User: The target is a DUF5050 domain-containing protein from Flavobacteriaceae: MAISDIQEKGSFYYLYDEKGKKISSISNSYGELMGFSSEFFVLQKGSFYYTFDEDSKKINSISTSYGDFKNVSGNSFNLLKGSFIYTFDSNCKKISSRPAR

The starting design is a 76-residue minibinder: SEKLKALKKKSAKLEARAQALFKIAAADEDAAEAVKPEVKAIVDQVLKVWIQIYEQTVAEMSPEEQEELRRMQGGG

Structure prediction before any mutation:
């Protein structure tokens, strides 16, 4: 199922599909929601970004020292570090980089 | 390595329990409130183990991999 929305209620994030059906849930103790797409989402806790799939199972993690969170799109997310934007897949592997400006 | 393998096994066990508790919490608000203390305790343990796995993974990297990591983190 694809993630259409994530709602925080009480101590949990709840994932919903486009029909409003609950796909999965996850404790918000894992961190702050930074962004999501149809395939995965990112939480930040302490010095790490953590990626999770639509069943709320952890995929991987990456240190926040790799940059400030920018966005999630498709199967990737972007971090800003200095003068560069770095793109990572949902397994937190770098796939490209470009100048921020 | 034996240490990384043990940490991953510990993580998988804790994550499975967390997932079971998340399913209980998804059923209704009273269930979510009832499991909240155990969920927080398990999640805290999972986060600790995930940090240990990261640290051990870095410790087992080749010198080339460690140098690339330093470059990505702004060290050059």
């Amino acid at each position: 199922m694809a993630i259409s929305d994530i709602q925080e209620k009480g101590s949990f994030y709840y994932l919903y599909d486009e029909k409003g059906k609950k796909i999965s849930s996850i404790s918000n103790s894992y961190g702050e929601l930074m962004g999501f797409s149809s395939e995965f989402f990112v939480l930040q806790k302490g010095s790490f970004y953590y990626t999770f799939d639509e069943d709320s199972k952890k995929i991987n993690s990456i240190s926040t020292s790799y940059g400030d969170f920018k966005n999630v799109s498709g199967n990737s997310f972007n971090l800003l570090k200095g003068s560069f934007i770095y793109t990572f897949d949902s397994n937190c592997k770098k796939i490209s980089s470009r100048p921020a400006r | 390595s034996e240490k990384l393998k043990a940490l991953k096994k510990k993580s998988a066990k804790l994550e499975a329990r967390a997932q079971a508790l998340f399913k209980i919490a998804a059923a209704d608000e009273d269930a979510a409130e009832a499991v909240k203390p155990e969920v927080k305790a398990i999640v805290d343990q999972v986060l600790k183990v995930w940090i240990q796995i990261y640290e051990q993974t870095v410790a087992e990297m080749s010198p080339e991999e460690q140098e690339e990591l330093r470059r990505m983190q702004g060290g050059g």

How does it sit on the target?

Expert: In the binder's first helix, F22 lies against target F12, S25, I26, S27 and Y30. In the second, E29 forms a salt bridge with target K9, while V43, V46, L47 and W50 gather around target Y30. In the third, L69, M72 and Q73 meet target Y66. All structures and binding effects here are model predictions, not experimental findings.

User: True or false: F22H, E29W and Y54V together would cost the binder some binding.

Expert: True, the predicted loss is large. With no reliable pose, only the old contacts offer clues. The mutations make the packing ring at 22 more polar, remove the charge facing target K9, and shrink the side chain against target F48. Any could contribute.

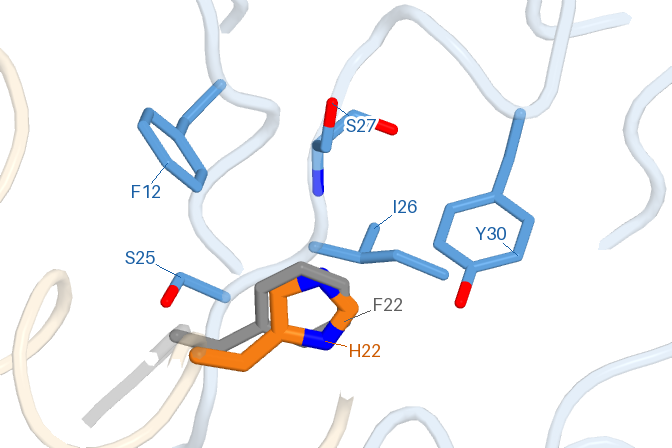
F22H is shown with the old side chain in gray, the new in orange, and target F12, S25, I26, S27 and Y30 in blue. Only one of the repeated predictions is pictured each time, with dashes for its possible hydrogen bonds; only those that persist from model to model count as bonds in the text.

User: Rate A26M, E29Q and W50Y together: helps, hurts, or neutral?

Expert: Hurts badly, by prediction, and the binder's placement becomes uncertain. In the parent sequence, A26 hydrogen-bonds through its backbone to target K22, and W50 spans target Y30, Y50, F52 and K58. A smaller ring may cover that patch poorly, but the bulk at 26 and lost charge at 29 are also suspects.

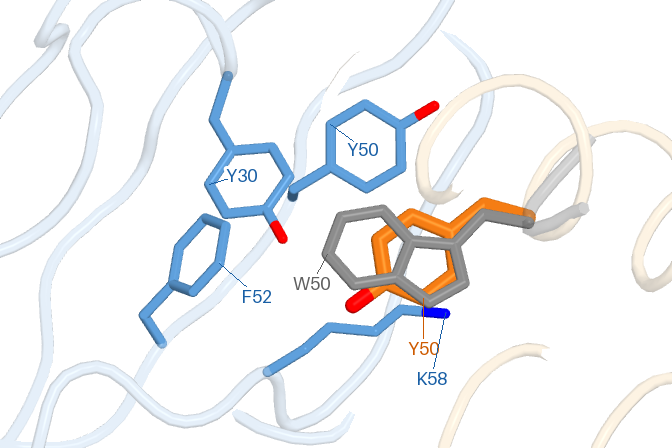
W50Y is overlaid on the parent pose beside target Y30, Y50, F52 and K58.

User: If you tried F22Y alone, what would you anticipate?

Expert: A decline in predicted binding. Tyrosine keeps the packing against target F12, I26, S27 and Y30 and adds a hydrogen bond to Y30, but loses both the packing and the backbone hydrogen bond with target S25. Accommodating the hydroxyl may cost more than the new bond repays.

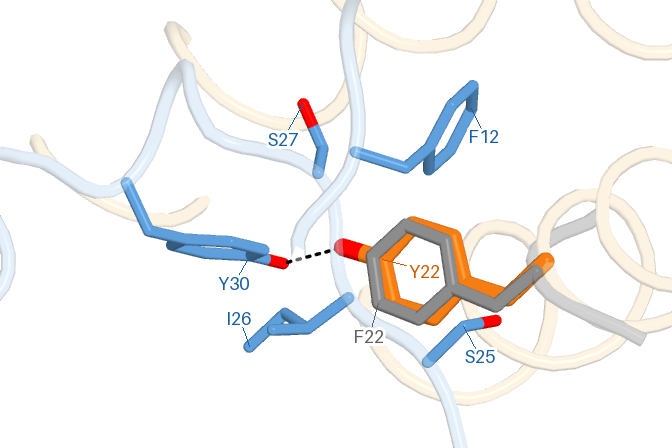
F22Y is shown among target F12, S25, I26, S27 and Y30.

User: Does the design with F22W, A25S and L47T bind less well than the parent sequence?

Expert: Yes, it is predicted to bind far less well, and no convincing pose emerges. Binder A25 originally touches target F12, and L47 touches target Y30, K45 and Y50. Serine and threonine may be too polar for these largely aromatic surfaces, or tryptophan too bulky at 22.

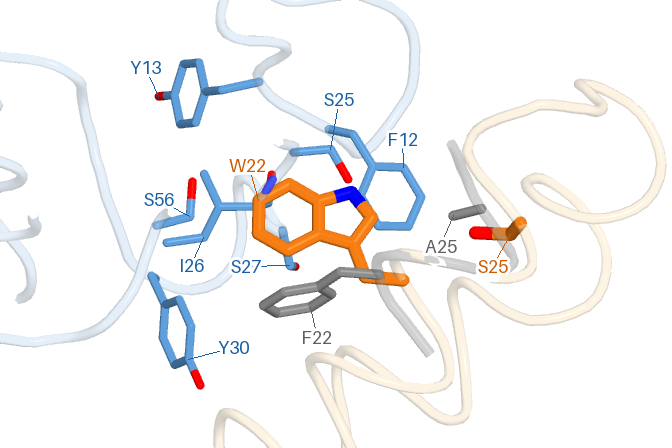
F22W and A25S are overlaid on the parent pose near target F12, S25, I26, S27 and Y30.

User: Is the combination of F22I, I51T and Q73E an upgrade?

Expert: No, a large predicted downgrade, with no dependable structure to explain it. It removes the ring at 22, adds polarity against target F48 at 51, and puts a charge at 73, where glutamine hydrogen-bonds to target S65. Their effects cannot be separated.

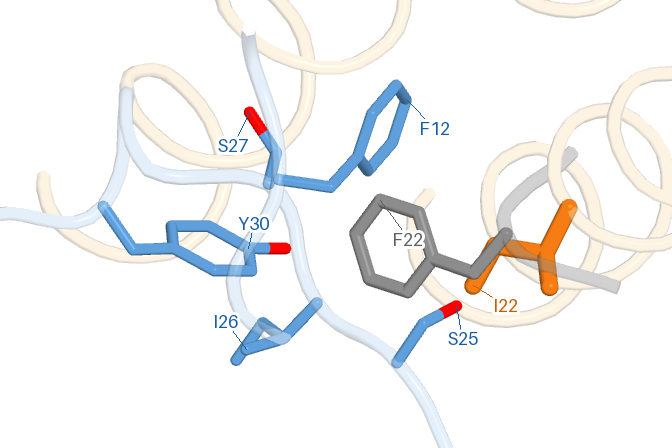
F22I is overlaid on the parent pose among target F12, S25, I26, S27 and Y30.

User: Is E29H expected to be affinity-enhancing or affinity-reducing?

Expert: Expected to be strongly reducing. This mutation alone leaves the binding arrangement unresolved. Histidine cannot replace glutamate's negative charge opposite target K9, which suggests that the salt bridge helps anchor the second helix.

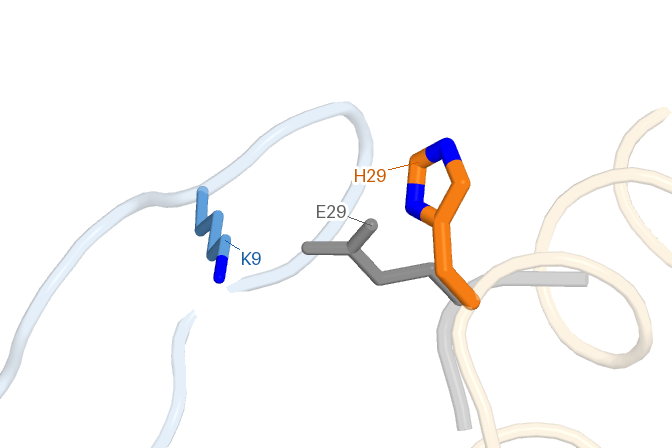
E29H is overlaid on the parent pose beside target K9.

User: True or false: M72R would cost the binder some binding.

Expert: True, modelled binding falls sharply. Binder M72 rests against target Y66 and K94. Arginine's contacts cannot be assigned reliably, but its positive charge could repel that lysine and suit the aromatic surface less well than methionine does.

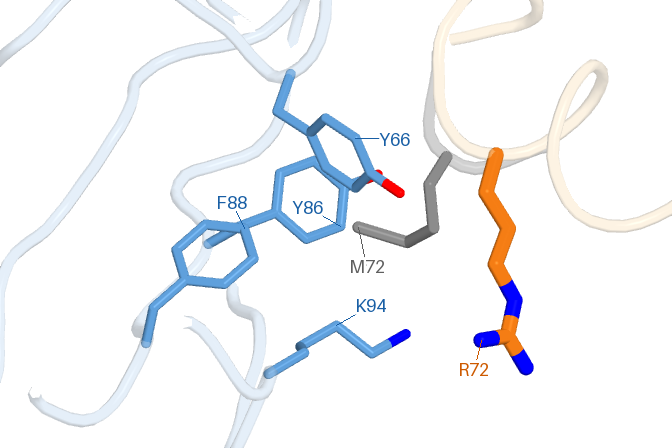
M72R is overlaid on the parent pose near target Y66, Y86, F88 and K94.

User: Rate F22M, V39I and I51L together: helps, hurts, or neutral?

Expert: Hurts greatly in the prediction, leaving no trustworthy pose. Binder F22 and V39 originally share target F12, while I51 meets target F48. Every replacement is still hydrophobic, so shape or aromatic character probably matters somewhere in this set.

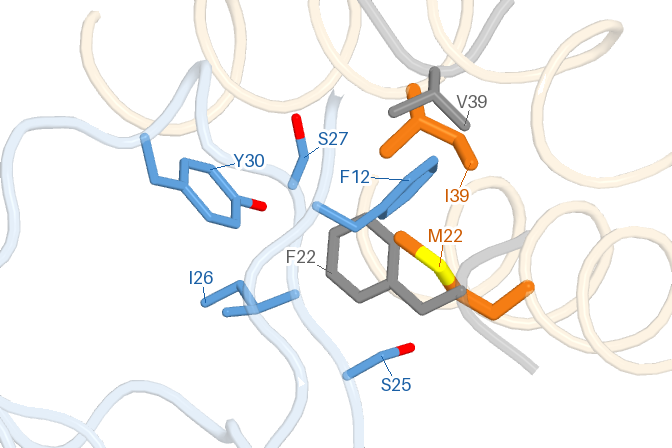
F22M and V39I are overlaid on the parent pose near target F12, S25, I26, S27 and Y30.

User: What outcome would you anticipate from Q73F?

Expert: A steep decline in predicted binding. Binder Q73 lies against target S65 and Y66 and hydrogen-bonds to the serine. A bulky, nonpolar ring may fit poorly there, though the variant has no settled pose to confirm this.

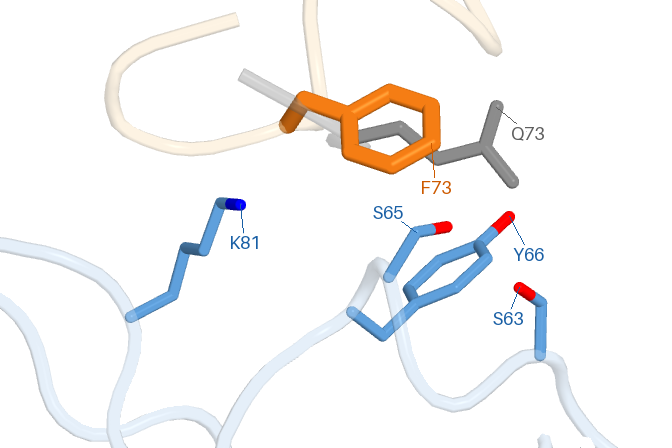
Q73F is overlaid on the parent pose near target S63, S65, Y66 and K81.

User: Does the design with E15V, A18L and Y54I bind less well than the parent sequence?

Expert: Yes, far less well as modelled, and its placement is unclear. Binder E15 and A18 only graze target K58 and Y30, respectively, while Y54 leans on target F48. Losing an acid near lysine, crowding the tyrosine or giving up ring-to-ring packing could each be responsible.

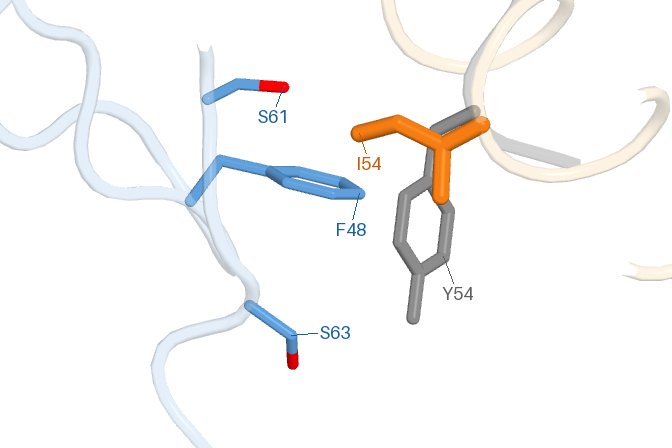
Y54I is overlaid on the parent pose beside target F48, S61 and S63.

User: Is W50Q an upgrade?

Expert: No, a severe predicted downgrade, without a credible pose. Tryptophan's broad ring reaches target Y30, Y50, F52 and K58. The smaller, polar glutamine probably cannot cover that patch, a reading consistent with the earlier design containing W50Y.

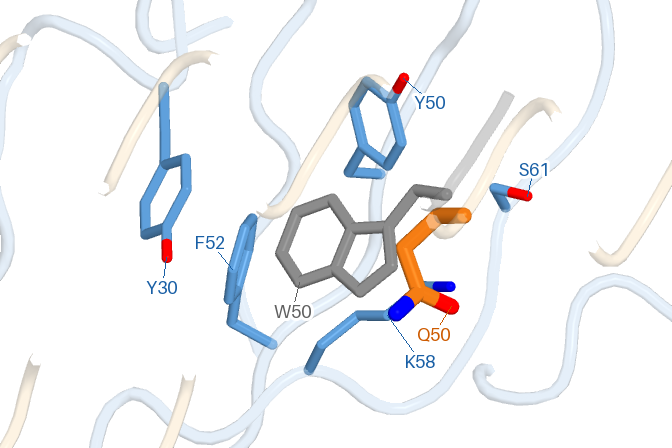
W50Q is overlaid on the parent pose among target Y30, Y50, F52 and K58.

User: Is E29F expected to enhance or reduce affinity?

Expert: Expected to reduce it greatly. No new contacts can be trusted, and phenylalanine cannot form the salt bridge to target K9. Histidine also fares badly alone, as do tryptophan and glutamine in combinations, pointing to the missing negative charge.

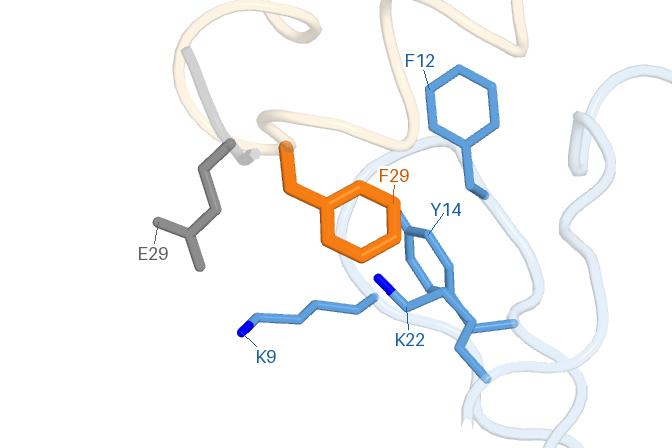
E29F is overlaid on the parent pose near target K9, F12, Y14 and K22.

User: True or false: E29Q, M72F and Q73S together would cost binding.

Expert: True, predicted binding drops heavily, with no clear pose. The charge facing target K9 disappears again, so the mutations beside target Y66 cannot be judged separately. The starting design remains the parent sequence.

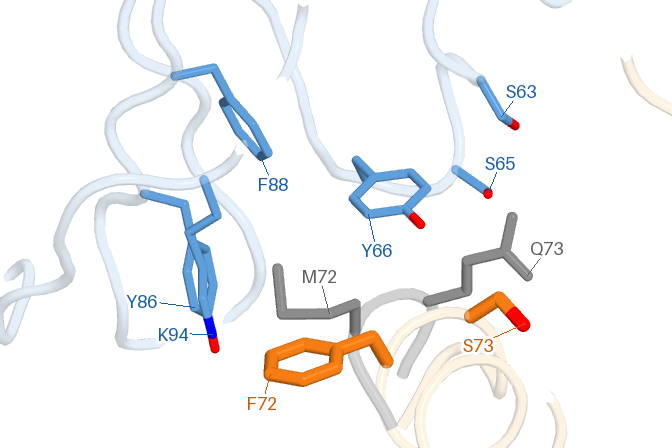
M72F and Q73S are overlaid on the parent pose near target S65, Y66 and K94.

User: Rate Q19H, L69M and M72W together: helps, hurts, or neutral?

Expert: Helps, by prediction, and all three carry forward. Binder position 19 trades a hydrogen bond to the backbone of target S56 for packing against target K57. W72 keeps target Y66, exchanges K94 for K81 and Y86, and makes a backbone hydrogen bond to K81. Meanwhile, M69 only brushes target Y66, and F22 loses target F12. The new contacts may outweigh these losses, but no mutation can take sole credit.

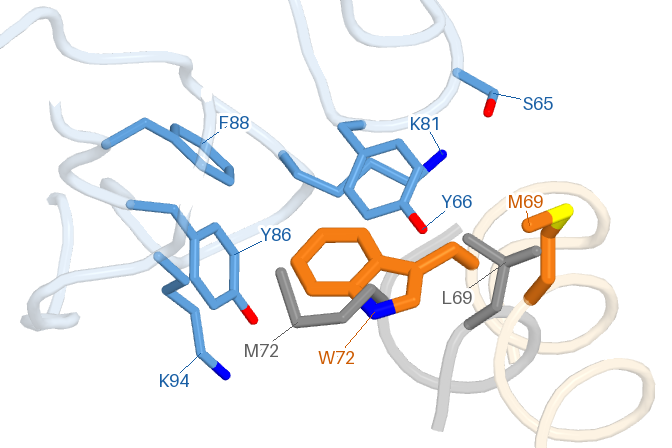
M72W and L69M are shown near target Y66, K81, Y86 and K94.

User: If you tried A25V on this new parent sequence, what would you anticipate?

Expert: An improvement in predicted binding, so it carries forward. Alanine touches target F12, while valine also reaches target Y14. Elsewhere, binder F22 regains target F12, A26 meets target S24, and E29 meets target Y14. The branched hydrophobic side chain seems to fill space beside the rings and settle its neighbors.

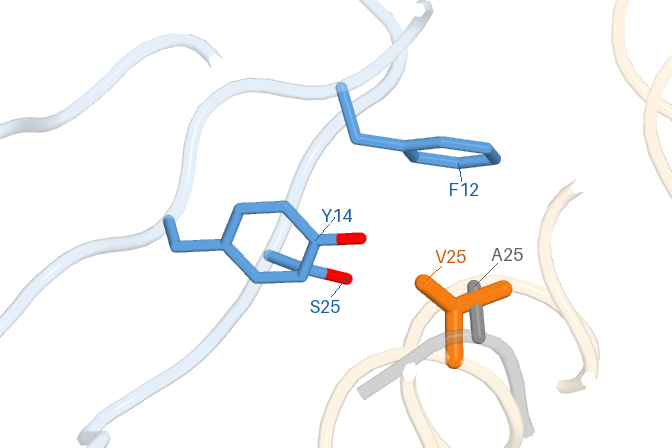
A25V is shown beside target F12, Y14 and S25.

User: Does the A26V variant bind less well than the parent sequence?

Expert: No, it is predicted to bind about as well. Valine keeps the backbone hydrogen bond to target K22 and contact with S24, and adds packing against target K22 and S25. However, binder E29 loses its packing against target K22, and Q73 loses a hydrogen bond to target Y66. These changes may cancel out, and A26 stays.

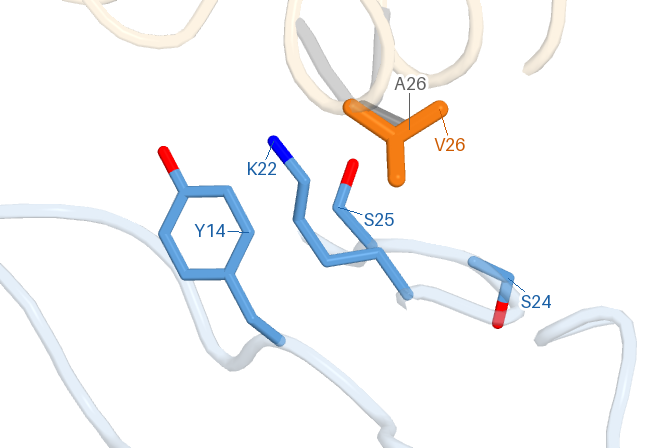
A26V is shown beside target Y14, K22, S24 and S25.

User: Is the combination of K13E, W72M and Q73A an upgrade?

Expert: No, more of a predicted sidegrade, and it is not kept. Binder position 13 has no lasting target contact either way. Methionine at 72 touches target Y66 and K94, just as tryptophan does in the current parent sequence. Alanine at 73 still meets target Y66 but gives up the hydrogen bond, suggesting that neither this bond nor the large ring is essential here.

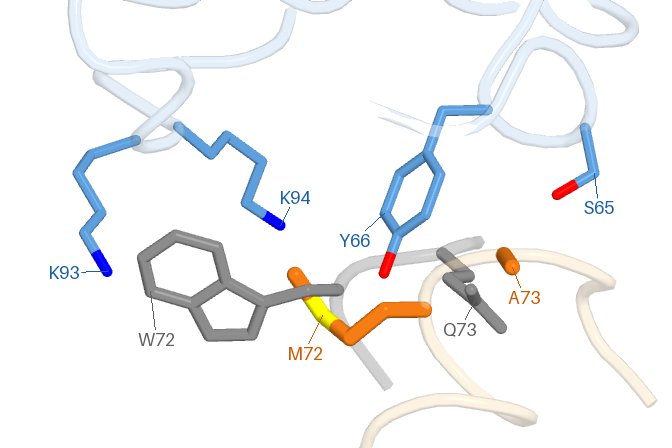
W72M and Q73A are shown near target S65, Y66, K93 and K94.

User: Which design comes out best overall?

Expert: The one carrying Q19H, A25V, L69M and M72W: SEKLKALKKKSAKLEARAHALFKIVAADEDAAEAVKPEVKAIVDQVLKVWIQIYEQTVAEMSPEEQEEMRRWQGGG

It is predicted to bind far better than the start, with a confidently modelled interface.

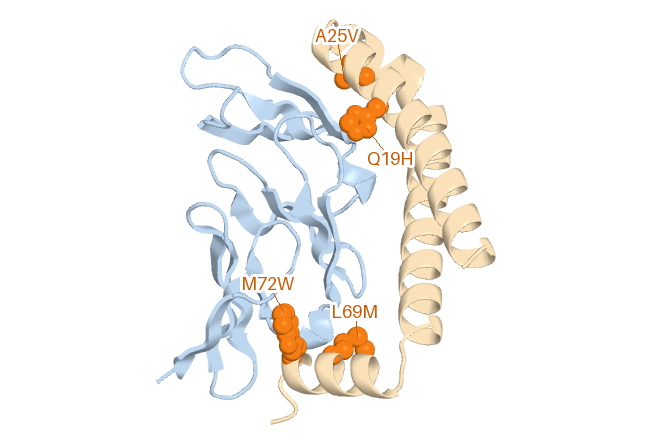
The final complex has the target in pale blue, the binder in pale orange, and side chains that differ from the start as orange spheres.

User: What does this target want from a binder?

Expert: The predictions favor well-fitted hydrophobic packing on its aromatic residues. That means phenylalanine at binder position 22 against target F12 and Y30, tryptophan at 50 across target Y30, Y50 and F52, and valine at 25 against target F12 and Y14. Binder V39, V43, V46, L47 and Y54 extend this surface, though none is tested alone. Glutamate is favored at 29, where it pairs with target K9 and K22 in the final design.

Near target Y66, methionine or tryptophan suits binder position 72, and glutamine suits 73, with alanine tolerated in combination. H19 and M69 belong to the best design, but their individual value is unknown. The predictions argue against replacing the binder's F22, even with tyrosine, removing the charge at 29, shrinking W50, or placing arginine at 72 or phenylalanine at 73.